# Shaping an antibody to fit polynucleotide kinase

An aspartate sits in a short helix between an isoleucine and a nearby phenylalanine, a negative charge in largely greasy company. It marks our site on polynucleotide kinase, and our binder is an antibody Fv.

Here is the target: MLLVEISNTPVIFLDIDGVLNSSISHHHAPDSEKLFFGGDWVYKPLLQAFQNFLKPSPIMIVGVSSWFSVRNEMENVQIMTGLGLIDRFLGTTDFTGGGLSRGNSVLRFVEKI

And here is the starting design: VH: EVKLLESGPGLVAPSESLSITCTISGFPLPFFGISWIRQPPGKGLEWLGVIWTDGTADFNSLFKSRLSITRDNSKSQVFLEMDSLQTDDTAMYYCAKLLTTGIIGYWGQGTSVTVSS VL: EIVMTQSPKFMSTSIGDRVNITCKATQNVNDKVTWYQQKPGQSPQALIFLAQIPDTGVPARFTGSGSGTDFTLTINNVKSEDLADYFCLQHNSKPETFGSGTKLEIK

This is the structural model for those sequences.
């Protein structure tokens, strides 16, 4: 998970796997503690901890997970809304269209890296 | 958290101009588009236009000749200006934060504008 | 411009009832429809994005369905706090256009 500053705003490049789930939670957590998106899932206690970490901050999120690259824009909205993170969501590293038309500074920053 | 606060004149005389300021807090304005919507008394909602992150705007063609939308990211403000007001321009005026997908997600509380002599 | 024909205009219902509110678009808008709730004296709040995706924190009794030209907001097990005006919005084409609204009254 990478934190950088873009236009004076802290931005996390979020990979969902290993941050909002883990191999330990996969083997030990009951399904009642998982939030499912098709065959993919997050562990609710980890999600809550991440949301609490973000809550006092202006941190925005760019998705860099394979979760996002295998899905279209609407499916990514569904995921981020279900995670309660949609208000911080700036898009994905593989996203070339969407609501941020014209001069999306996050996409230009990613292209330079 | 996310807040949008509209500030306008309240009362405007016919044929004069309207200026409304939308002041943003709880999110970084440079990364999000802002839409303007109005609601005449007892009527439905009318989409006025949008200002994008690059400062360009799109307008509802019904209002296009009378509208200007601009943004000042350094002040966390967006501005609506409308010319040649008439009594049927009386409405509650809202600014709204877009999601990154262009969907209207969060609305301001609105400011009431009455056009009357 | 795309006209969104919303019905009914008015509905009076009882607590516990199921309510369906429909929007019909004059042309294909894909899934680009969002539903909003406006309680008396308040600004609108998002309920359902992209025809079917509930906003964060929206009660499960609110569901959205449809695509193309026909869209439905369903409120199951209506509660007293559901007293509001409800609007659809298409954002597939400019200008974006709202449905005329549905006033829901609770008896």
């Amino acid at each position: 998970m990478l934190l950088v500053e873009i236009s004076n705003t802290p931005v996390i490049f979020l990979d969902i796997d290993g941050v909002l789930n883990s191999s330990i939670s996969h083997h030990h957590a009951p399904d009642s503690e998982k939030l499912f998106f098709g065959g993919d899932w997050v562990y609710k206690p980890l999600l809550q901890a991440f949301q609490n970490f973000l809550k006092p901050s202006p941190i925005m999120i760019v998705g860099v997970s394979s979760w996002f690259s295998v899905r279209n824009e609407m499916e990514n909205v569904q995921i981020m809304t279900g995670l309660g993170l949609i208000d911080r969501f700036l898009g994905t590293t593989d996203f070339t269209g969407g609501g941020l038309s014209r001069g999306n500074s996050v996409l230009r920053f990613v292209e330079k890296i | 958290e996310v807040k949008l606060l509209e500030s306008g004149p309240g009362l405007v005389a016919p044929s004069e101009s309207l200026s409304i300021t939308c002041t943003i807090s709880g999110f970084p304005l440079p990364f999000f588009g802002i839409s303007w919507i109005r609601q005449p008394p007892g009527k439905g909602l009318e989409w006025l236009g949008v200002i994008w992150t690059d400062g360009t705007a799109d307008f509802n063609s019904l209002f296009k000749s009378r509208l200007s939308i601009t943004r000042d990211n350094s002040k966390s403000q967006v501005f609506l200006e409308m010319d040649s007001l008439q009594t049927d321009d009386t409405a509650m005026y809202y600014c709204a934060k877009l999601l990154t997908t262009g969907i209207i997600g969060y609305w301001g509380q609105g400011t009431s504008v009455t056009v009357s002599s | 411009e795309i006209v969104m024909t919303q019905s009914p205009k008015f509905m009076s219902t009882s607590i516990g009832d199921r309510v369906n509110i429909t929007c019909k678009a004059t042309q294909n808008v894909n899934d680009k429809v969002t539903w909003y709730q406006q309680k008396p004296g308040q600004s609108p709040q998002a309920l359902i994005f992209l025809a079917q995706i509930p906003d964060t924190g929206v009660p499960a009794r609110f569901t959205g369905s449809g695509s193309g030209t026909d869209f439905t907001l369903t409120i199951n097990n209506v509660k007293s706090e559901d007293l509001a005006d409800y609007f659809c919005l298409q954002h597939n084409s400019k200008p974006e256009t709202f449905g005329s609204g549905t006033k829901l009254e609770i008896k």

The structures and effects we discuss all come from computer prediction, and real binding may differ. Heavy-chain residues carry H:, light-chain residues carry L:, and target residues have no prefix. Numbering runs sequentially along each chain.

At the start, CDR-H1 lies against the target's strand residues Ile6, Thr9 and Met60 and the loop residue Leu90. CDR-H2 touches Arg102, CDR-H3 hydrogen-bonds to our aspartate, Asp87, and the light chain covers the helix bearing Met74, Val77 and Thr81. Each mutant is made from, and compared with, the best design so far, which we call the incumbent.

## H:Thr100 to Val

Upon changing H:Thr100 to Val in CDR-H3, the complex is predicted to form more readily. Threonine hydrogen-bonds to the backbone of Phe89 and rests against Leu90. Valine, with a methyl in place of the hydroxyl, gives up that bond and packs against both residues, and H:Thr56 also loses its bond to Arg102. This hydrophobic spot apparently prefers nonpolar contact, and the mutant becomes our incumbent.

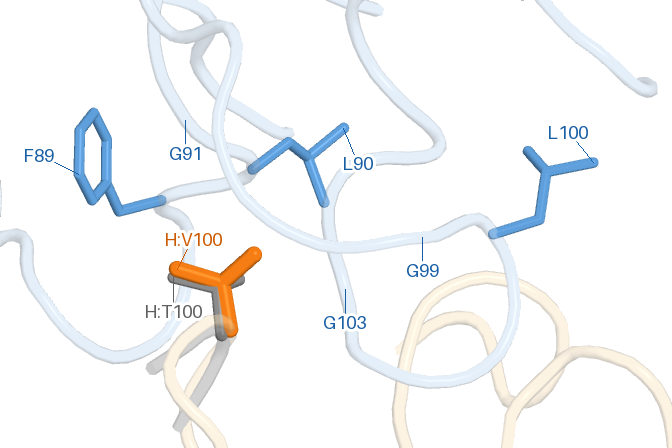
H:Thr100 to Val beside Phe89 and Leu90, with the old side chain gray, the new one orange and target residues blue. Here and below, any dashes link polar atoms that lie close in one sampled model; the text goes by what most predictions agree on, which may be fewer bonds.

## H:Leu99 to Gly

With H:Leu99 to Gly, engagement with the target likely fades sharply. The leucine lies against Ile86, whereas the glycine mutant cannot be placed reliably at all. Glycine removes the side chain and frees the backbone, so it may unsettle CDR-H3 as a whole.

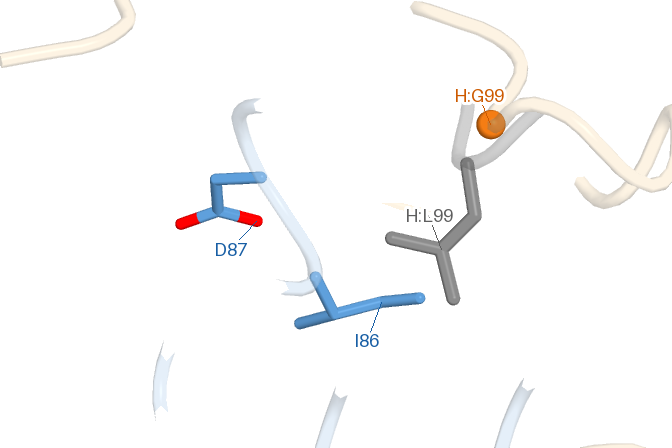
H:Leu99 to Gly near Ile86 and Asp87.

## H:Phe27 to Ile

H:Phe27 to Ile, in CDR-H1, is predicted to weaken binding. Phenylalanine only grazes Met60 and isoleucine settles against it, so the contacts do not explain the loss. Perhaps the ring helps support its own loop.

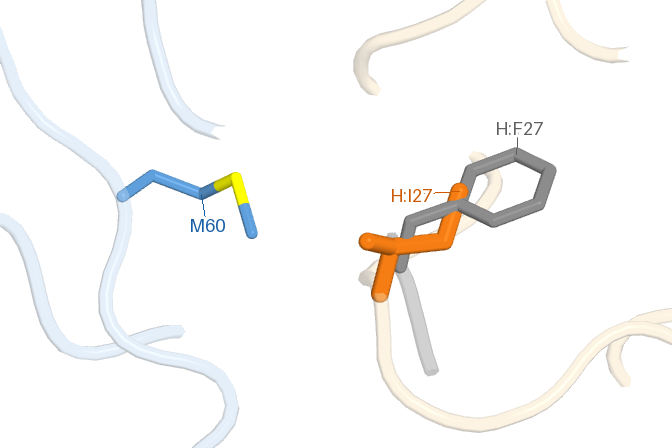
H:Phe27 to Ile next to Met60.

## H:Val100 to Ile and L:Thr56 to His

Against the incumbent, the binder carrying H:Val100 to Ile and L:Thr56 to His shows a predicted loss of affinity. Isoleucine keeps valine's contacts with Phe89 and Leu90. In CDR-L2, histidine still rests on Gly84 but trades threonine's hydrogen bond to the Thr81 backbone for bonds to the backbones of Gly82 and Gly84. Either change could be responsible.

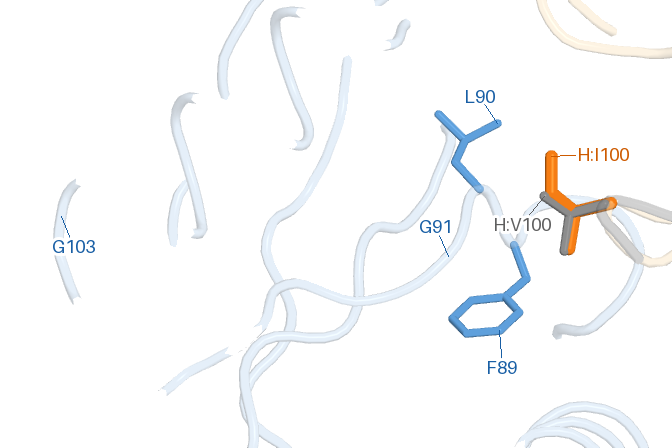
H:Val100 to Ile beside Phe89 and Leu90.

## H:Pro30 to Arg, H:Thr101 to Ala and L:Leu50 to Phe

The mutant combining H:Pro30 to Arg, H:Thr101 to Ala and L:Leu50 to Phe is expected to gain a great deal of affinity. In CDR-H1, arginine reaches Ser7, where proline has no lasting contact. Alanine keeps threonine's contact with Glu73, and phenylalanine keeps leucine's with Met74 and Val77.

Around them, H:Ile103 and L:Phe49 close onto Val77, while H:Leu99 leaves Ile86. The smaller alanine may let the binder sit closer to the helix, although this mutant cannot separate the contributions. We carry all three changes forward.

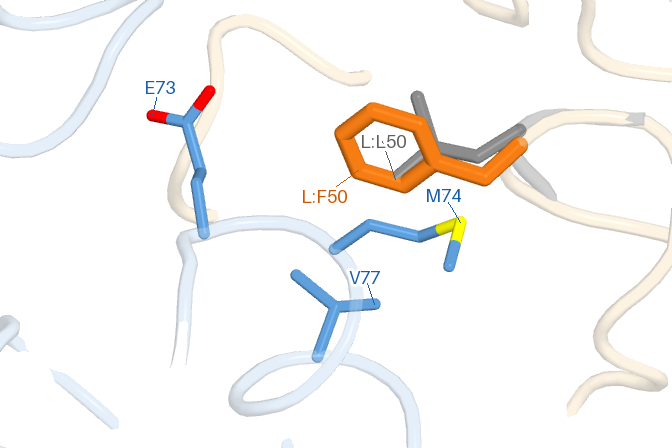
L:Leu50 to Phe facing Glu73, Met74 and Val77.

## L:Phe50 to Leu

Upon returning L:Phe50 to Leu, the modelled complex forms about as readily. Both side chains cover Met74 and Val77. L:Phe49 slips off Val77, but H:Leu99 regains Ile86, and H:Phe32 and H:Thr53 meet the target's Leu100. The ring therefore seems dispensable, which points to one or both heavy-chain changes as the source of the previous gain. The incumbent keeps its phenylalanine.

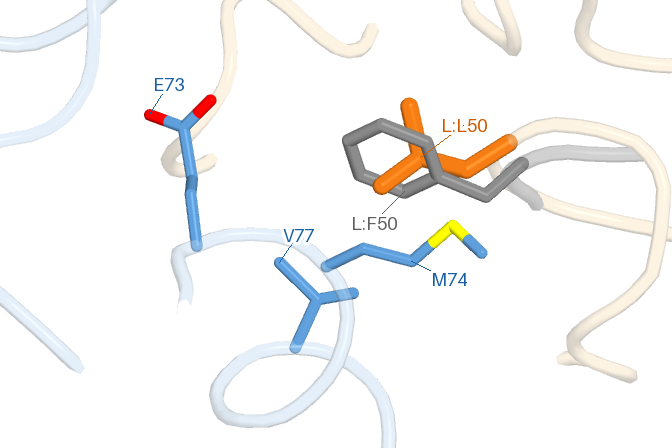
L:Phe50 to Leu facing Glu73, Met74 and Val77.

## H:Thr53 to Ile

With H:Thr53 to Ile in CDR-H2, engagement likely remains steady. Threonine brushes the stretch from Arg102 to Ser105, while the greasier isoleucine packs against Leu100 and Asn104. Extra contact at this edge seems to be worth little, and we leave the change behind.

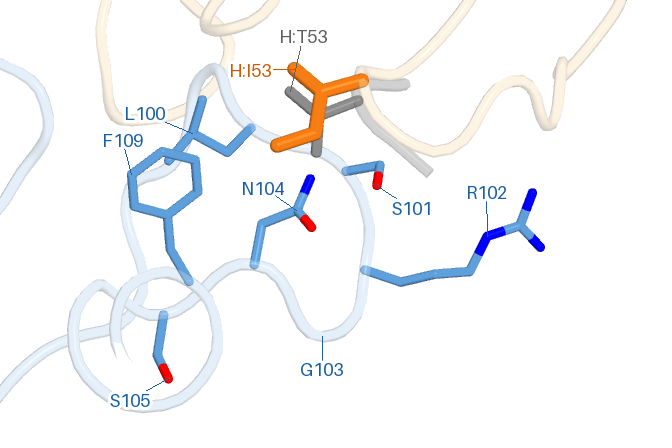
H:Thr53 to Ile near the target's Leu100, Arg102 and Asn104.

## H:Val100 to Ile and L:Phe49 to Leu

H:Val100 to Ile together with L:Phe49 to Leu is predicted to leave binding essentially unchanged. Isoleucine holds Phe89 but loses Leu90, and the smaller leucine, a framework residue, only skims Val77 and Thr81, which the ring covers. L:Phe50 moves from Val77 toward Glu73, and the target's Arg102 loses both H:Trp52 and its salt bridge with H:Asp58.

We keep neither change. Since isoleucine is tolerated here, suspicion for the earlier loss leans toward L:His56, though the background differs.

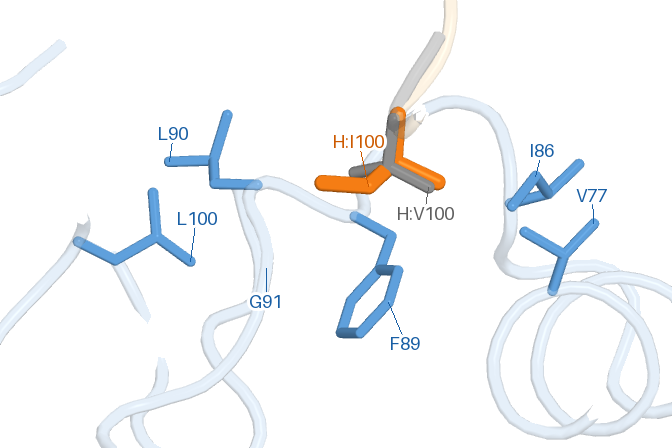
H:Val100 to Ile among Ile86, Phe89 and Leu90.

## H:Phe31 to Val, L:Phe49 to Leu and L:Phe50 to Glu

Compared with the incumbent, the binder carrying H:Phe31 to Val, L:Phe49 to Leu and L:Phe50 to Glu shows a large predicted loss of affinity. No dependable binding arrangement emerges. Valine is probably too short to span Ile6, Thr9 and Leu90 as H:Phe31 does, and glutamate puts a charge where a ring covers Met74 and Val77, near the acidic Glu73. Those are the likelier causes, since we have just seen L:Leu49 tolerated.

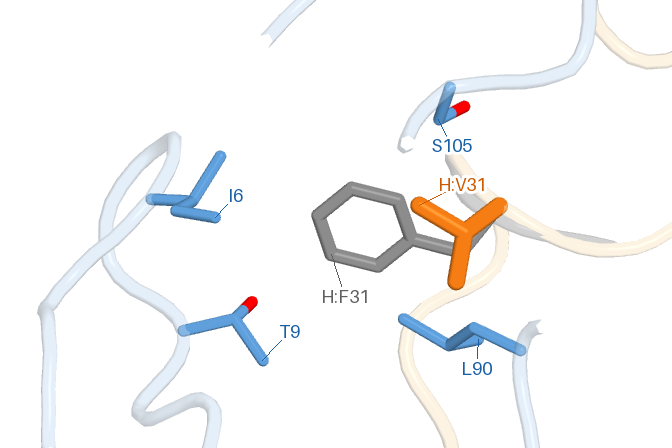
H:Phe31 to Val, laid onto the incumbent's pose, near Ile6, Thr9 and Leu90.

## H:Pro28 to Lys and H:Gly102 to Arg

The mutant with H:Pro28 to Lys and H:Gly102 to Arg is expected to lose much of its affinity. Proline touches Thr9 and Met60, and lysine keeps only Thr9. Neither glycine nor arginine at H:102 holds onto the target. The binder shifts, with H:Arg30 bonding to the Ile113 backbone and H:Trp52 and H:Asp58 releasing the target's Arg102. Proline and glycine both shape backbones, so either replacement may distort its loop.

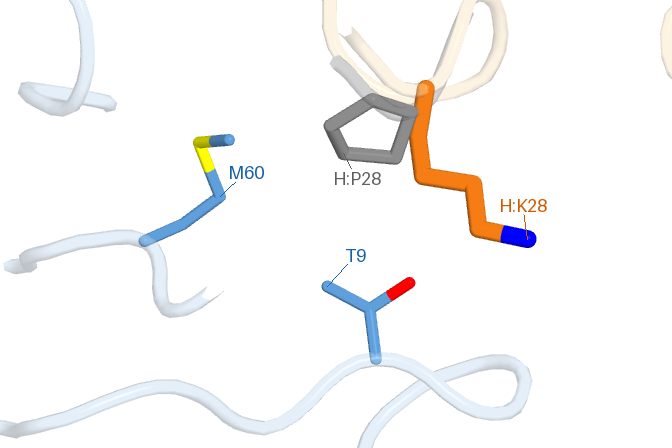
H:Pro28 to Lys beside Thr9 and Met60.

## H:Asp54 to Thr and H:Gly55 to Asp

Upon changing H:Asp54 to Thr and H:Gly55 to Asp, the complex is predicted to form more readily. This moves a negative charge one step along CDR-H2. The salt bridge from H:Asp54 to Arg108 disappears, and neither new residue makes lasting contact. The binder shifts, and H:Trp52 and H:Asp58 let go of Arg102.

Lost contacts cannot account for a gain, though the new seating may suit the rest of the interface. This is our new incumbent.

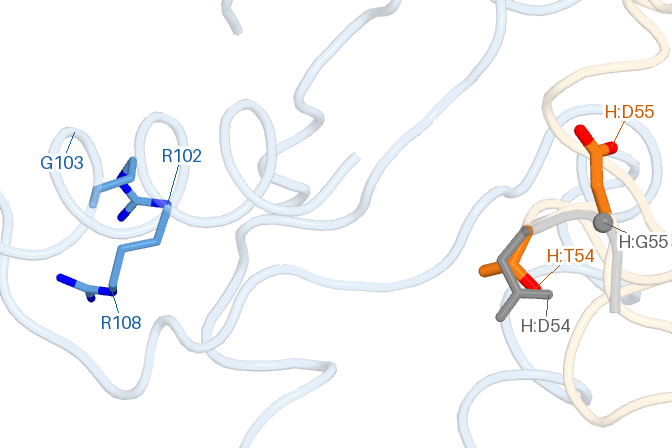
H:Asp54 to Thr and H:Gly55 to Asp near Arg102, Gly103 and Arg108.

## L:Asp55 to Asn

With L:Asp55 to Asn in CDR-L2, engagement likely holds steady. Acid and amide alike just graze Thr81 and Ile86, and H:Phe31 adds a contact with Ile113. The charge seems unimportant here, and the incumbent stands.

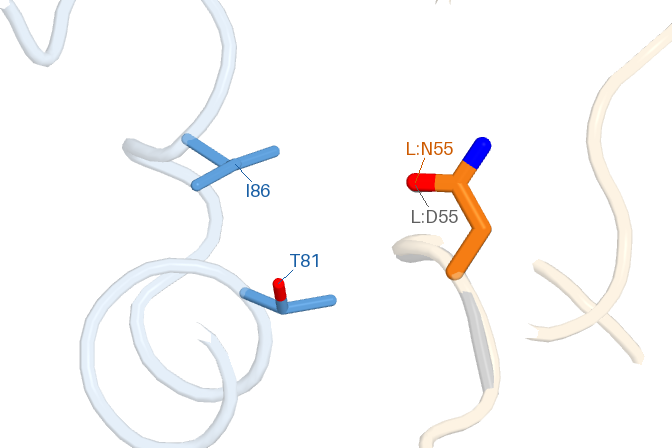
L:Asp55 to Asn near Thr81 and Ile86.

## H:Gly105 to Arg, L:Phe50 to Leu and L:Asp55 to Asn

Combining H:Gly105 to Arg, L:Phe50 to Leu and L:Asp55 to Asn is predicted to leave binding about where it is. In CDR-H3, arginine forms a salt bridge with Asp87, which glycine does not touch. Leucine still covers Met74 and Val77, and asparagine brushes only Thr81. New contacts include L:Asp31 on Met74 and a salt bridge from L:Lys32 to Glu73, but L:Thr56 leaves Gly84. Exposed salt bridges compete with water, which may limit their value.

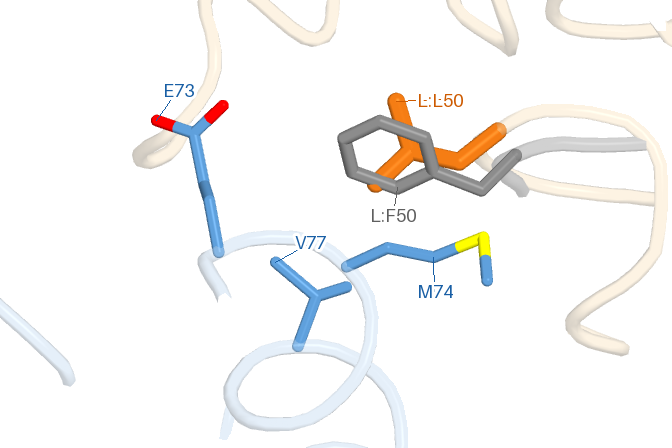
L:Phe50 to Leu beside Glu73, Met74 and Val77.

## H:Phe32 to Leu, H:Ala101 to Leu and L:Ile53 to Leu

Relative to the incumbent, the binder carrying H:Phe32 to Leu, H:Ala101 to Leu and L:Ile53 to Leu shows a steep predicted drop in affinity. H:Leu32 loses the ring's hold on Met60 and Leu90, although H:Phe27 moves onto Met60 and Arg88. H:Leu101 reaches beyond Glu73 to Val77, apparently displacing H:Ile103. L:Leu53 keeps Val77, Gln78 and Thr81 but loses Met74. All three remain hydrophobic, so shape seems to matter, though we cannot single one out.

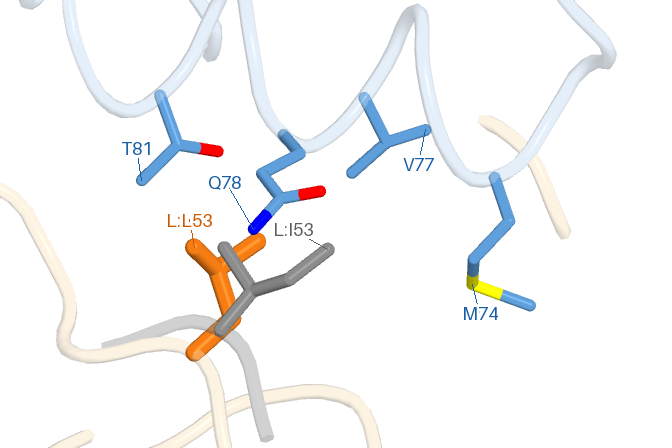
L:Ile53 to Leu against Met74, Val77, Gln78 and Thr81.

## H:Arg30 to Ser, H:Phe32 to His and L:Thr56 to Leu

The mutant with H:Arg30 to Ser, H:Phe32 to His and L:Thr56 to Leu is expected to lose affinity heavily. The short serine lacks arginine's hydrogen bond to Ser7. The more polar histidine only skims Met60, Asp87 and Leu90. Leucine has no hydroxyl for the Thr81 backbone and loosens from Gly84. Three anchors weaken together, and new contacts from L:Phe50 to Glu73 and L:Gln52 to Met74 evidently do not compensate.

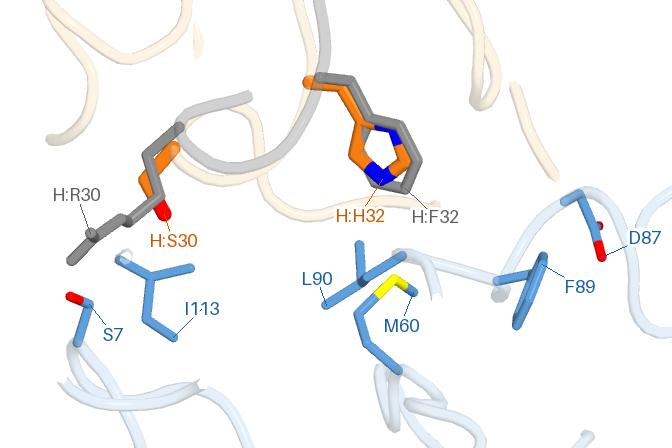
H:Phe32 to His and H:Arg30 to Ser near Ser7, Met60 and Leu90.

## H:Gly105 to Arg and L:Phe50 to Leu

Upon changing H:Gly105 to Arg and L:Phe50 to Leu, the modelled complex forms about as readily. Arginine again pairs with Asp87, and leucine preserves the contacts with Met74 and Val77. H:Leu99 meets Ile86, L:Asp31 meets Met74 and L:Lys32 pairs with Glu73, while L:Phe49 leaves Thr81 and L:Thr56 leaves Gly84. Gains and losses appear to balance.

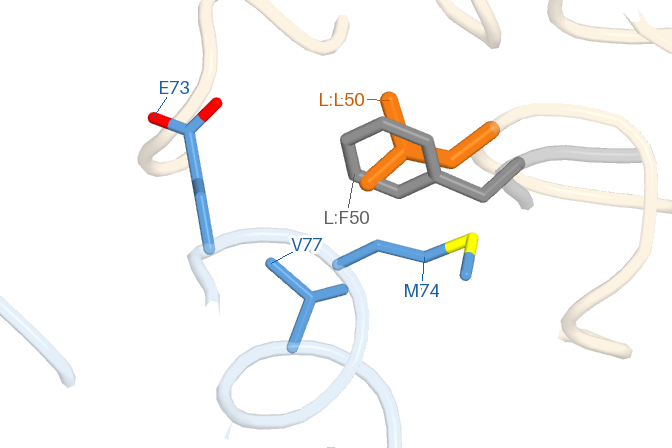
L:Phe50 to Leu alongside Glu73, Met74 and Val77.

## H:Gly105 to Arg and L:Asp55 to Asn

With H:Gly105 to Arg and L:Asp55 to Asn, engagement likely stays level. Arginine bridges to Asp87, asparagine drifts from Ile86, and L:Thr56 again lifts off Gly84. Removing the binder's own negative charge nearby does not seem to make the bridge more useful.

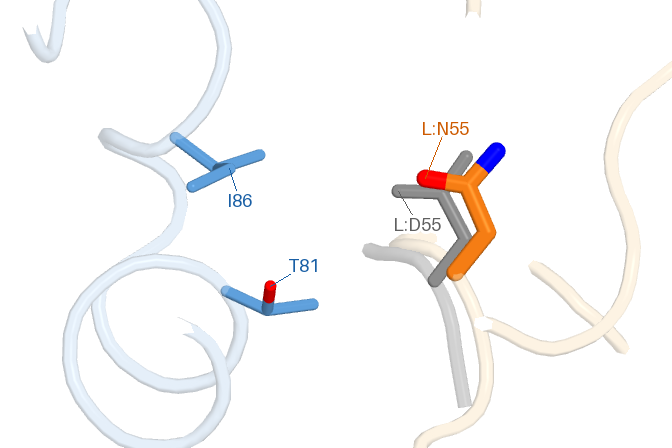
L:Asp55 to Asn beside Thr81 and Ile86.

## H:Thr56 to Ser and H:Gly105 to Arg

H:Thr56 to Ser with H:Gly105 to Arg is predicted to make little difference to binding. Neither threonine nor serine at this CDR-H2 position stays in touch with the target. Arginine pairs with Asp87, H:Leu99 meets Ile86 and L:Gln52 meets Met74, but L:Phe49 loses Thr81 and L:Thr56 loses Gly84. That last loss accompanies every mutant with H:Arg105 and may offset its salt bridge. The incumbent stays.

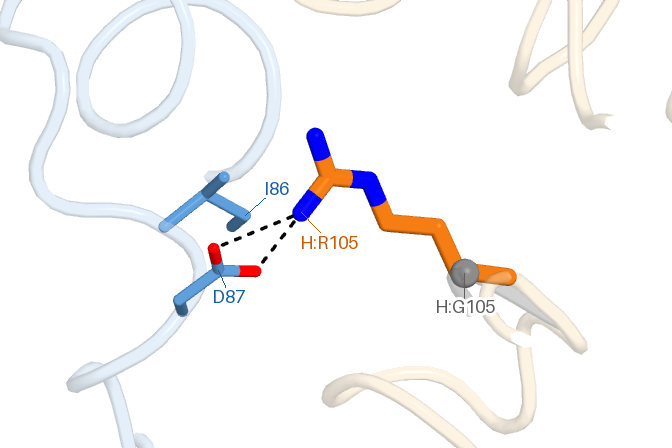
H:Gly105 to Arg near Ile86 and Asp87.

## What this target wants

Our best design carries H:Pro30 to Arg, H:Asp54 to Thr, H:Gly55 to Asp, H:Thr100 to Val, H:Thr101 to Ala and L:Leu50 to Phe. It is predicted to bind far better than the start, with a confidently modelled interface.

Here is its sequence: VH: EVKLLESGPGLVAPSESLSITCTISGFPLRFFGISWIRQPPGKGLEWLGVIWTTDTADFNSLFKSRLSITRDNSKSQVFLEMDSLQTDDTAMYYCAKLLVAGIIGYWGQGTSVTVSS VL: EIVMTQSPKFMSTSIGDRVNITCKATQNVNDKVTWYQQKPGQSPQALIFFAQIPDTGVPARFTGSGSGTDFTLTINNVKSEDLADYFCLQHNSKPETFGSGTKLEIK

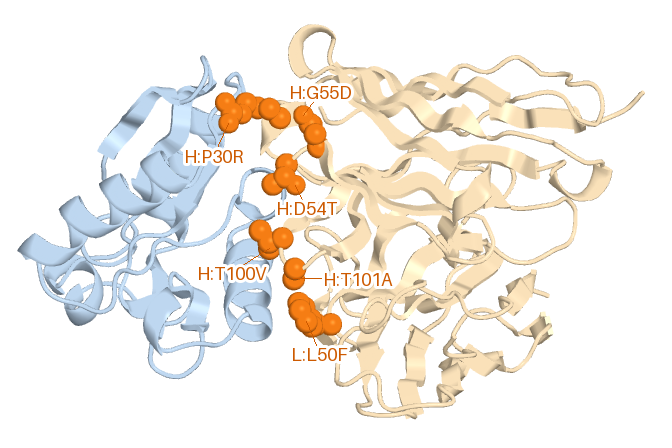
The whole final complex, with the target pale blue, the binder pale orange and the changed side chains as orange spheres.

The predictions favor close-fitting nonpolar side chains on two patches. Over Ile6, Thr9, Met60, Phe89 and Leu90, they favor proline at H:28, phenylalanines at H:31 and H:32, and valine at H:100. Along the helix from Glu73 to Thr81, they favor a small residue at H:101, isoleucines at H:103 and L:53, and phenylalanine or leucine at L:49 and L:50. Several of these preferences rest on combined changes and remain tentative.

Polar anchors complete the modelled fit: H:Arg30 bonds to Ser7, L:Thr56 to the Thr81 backbone, and H:Lys97 and H:Tyr106 to Asp87. An added salt bridge to that aspartate brings no predicted gain, and the CDR-H2 contacts with Arg102 and Arg108 appear dispensable.

Above all, the predictions argue against shrinking the CDR-H1 rings, placing charge on the hydrophobic patches, and disturbing likely loop supports such as H:Phe27, H:Leu99 and H:Gly102.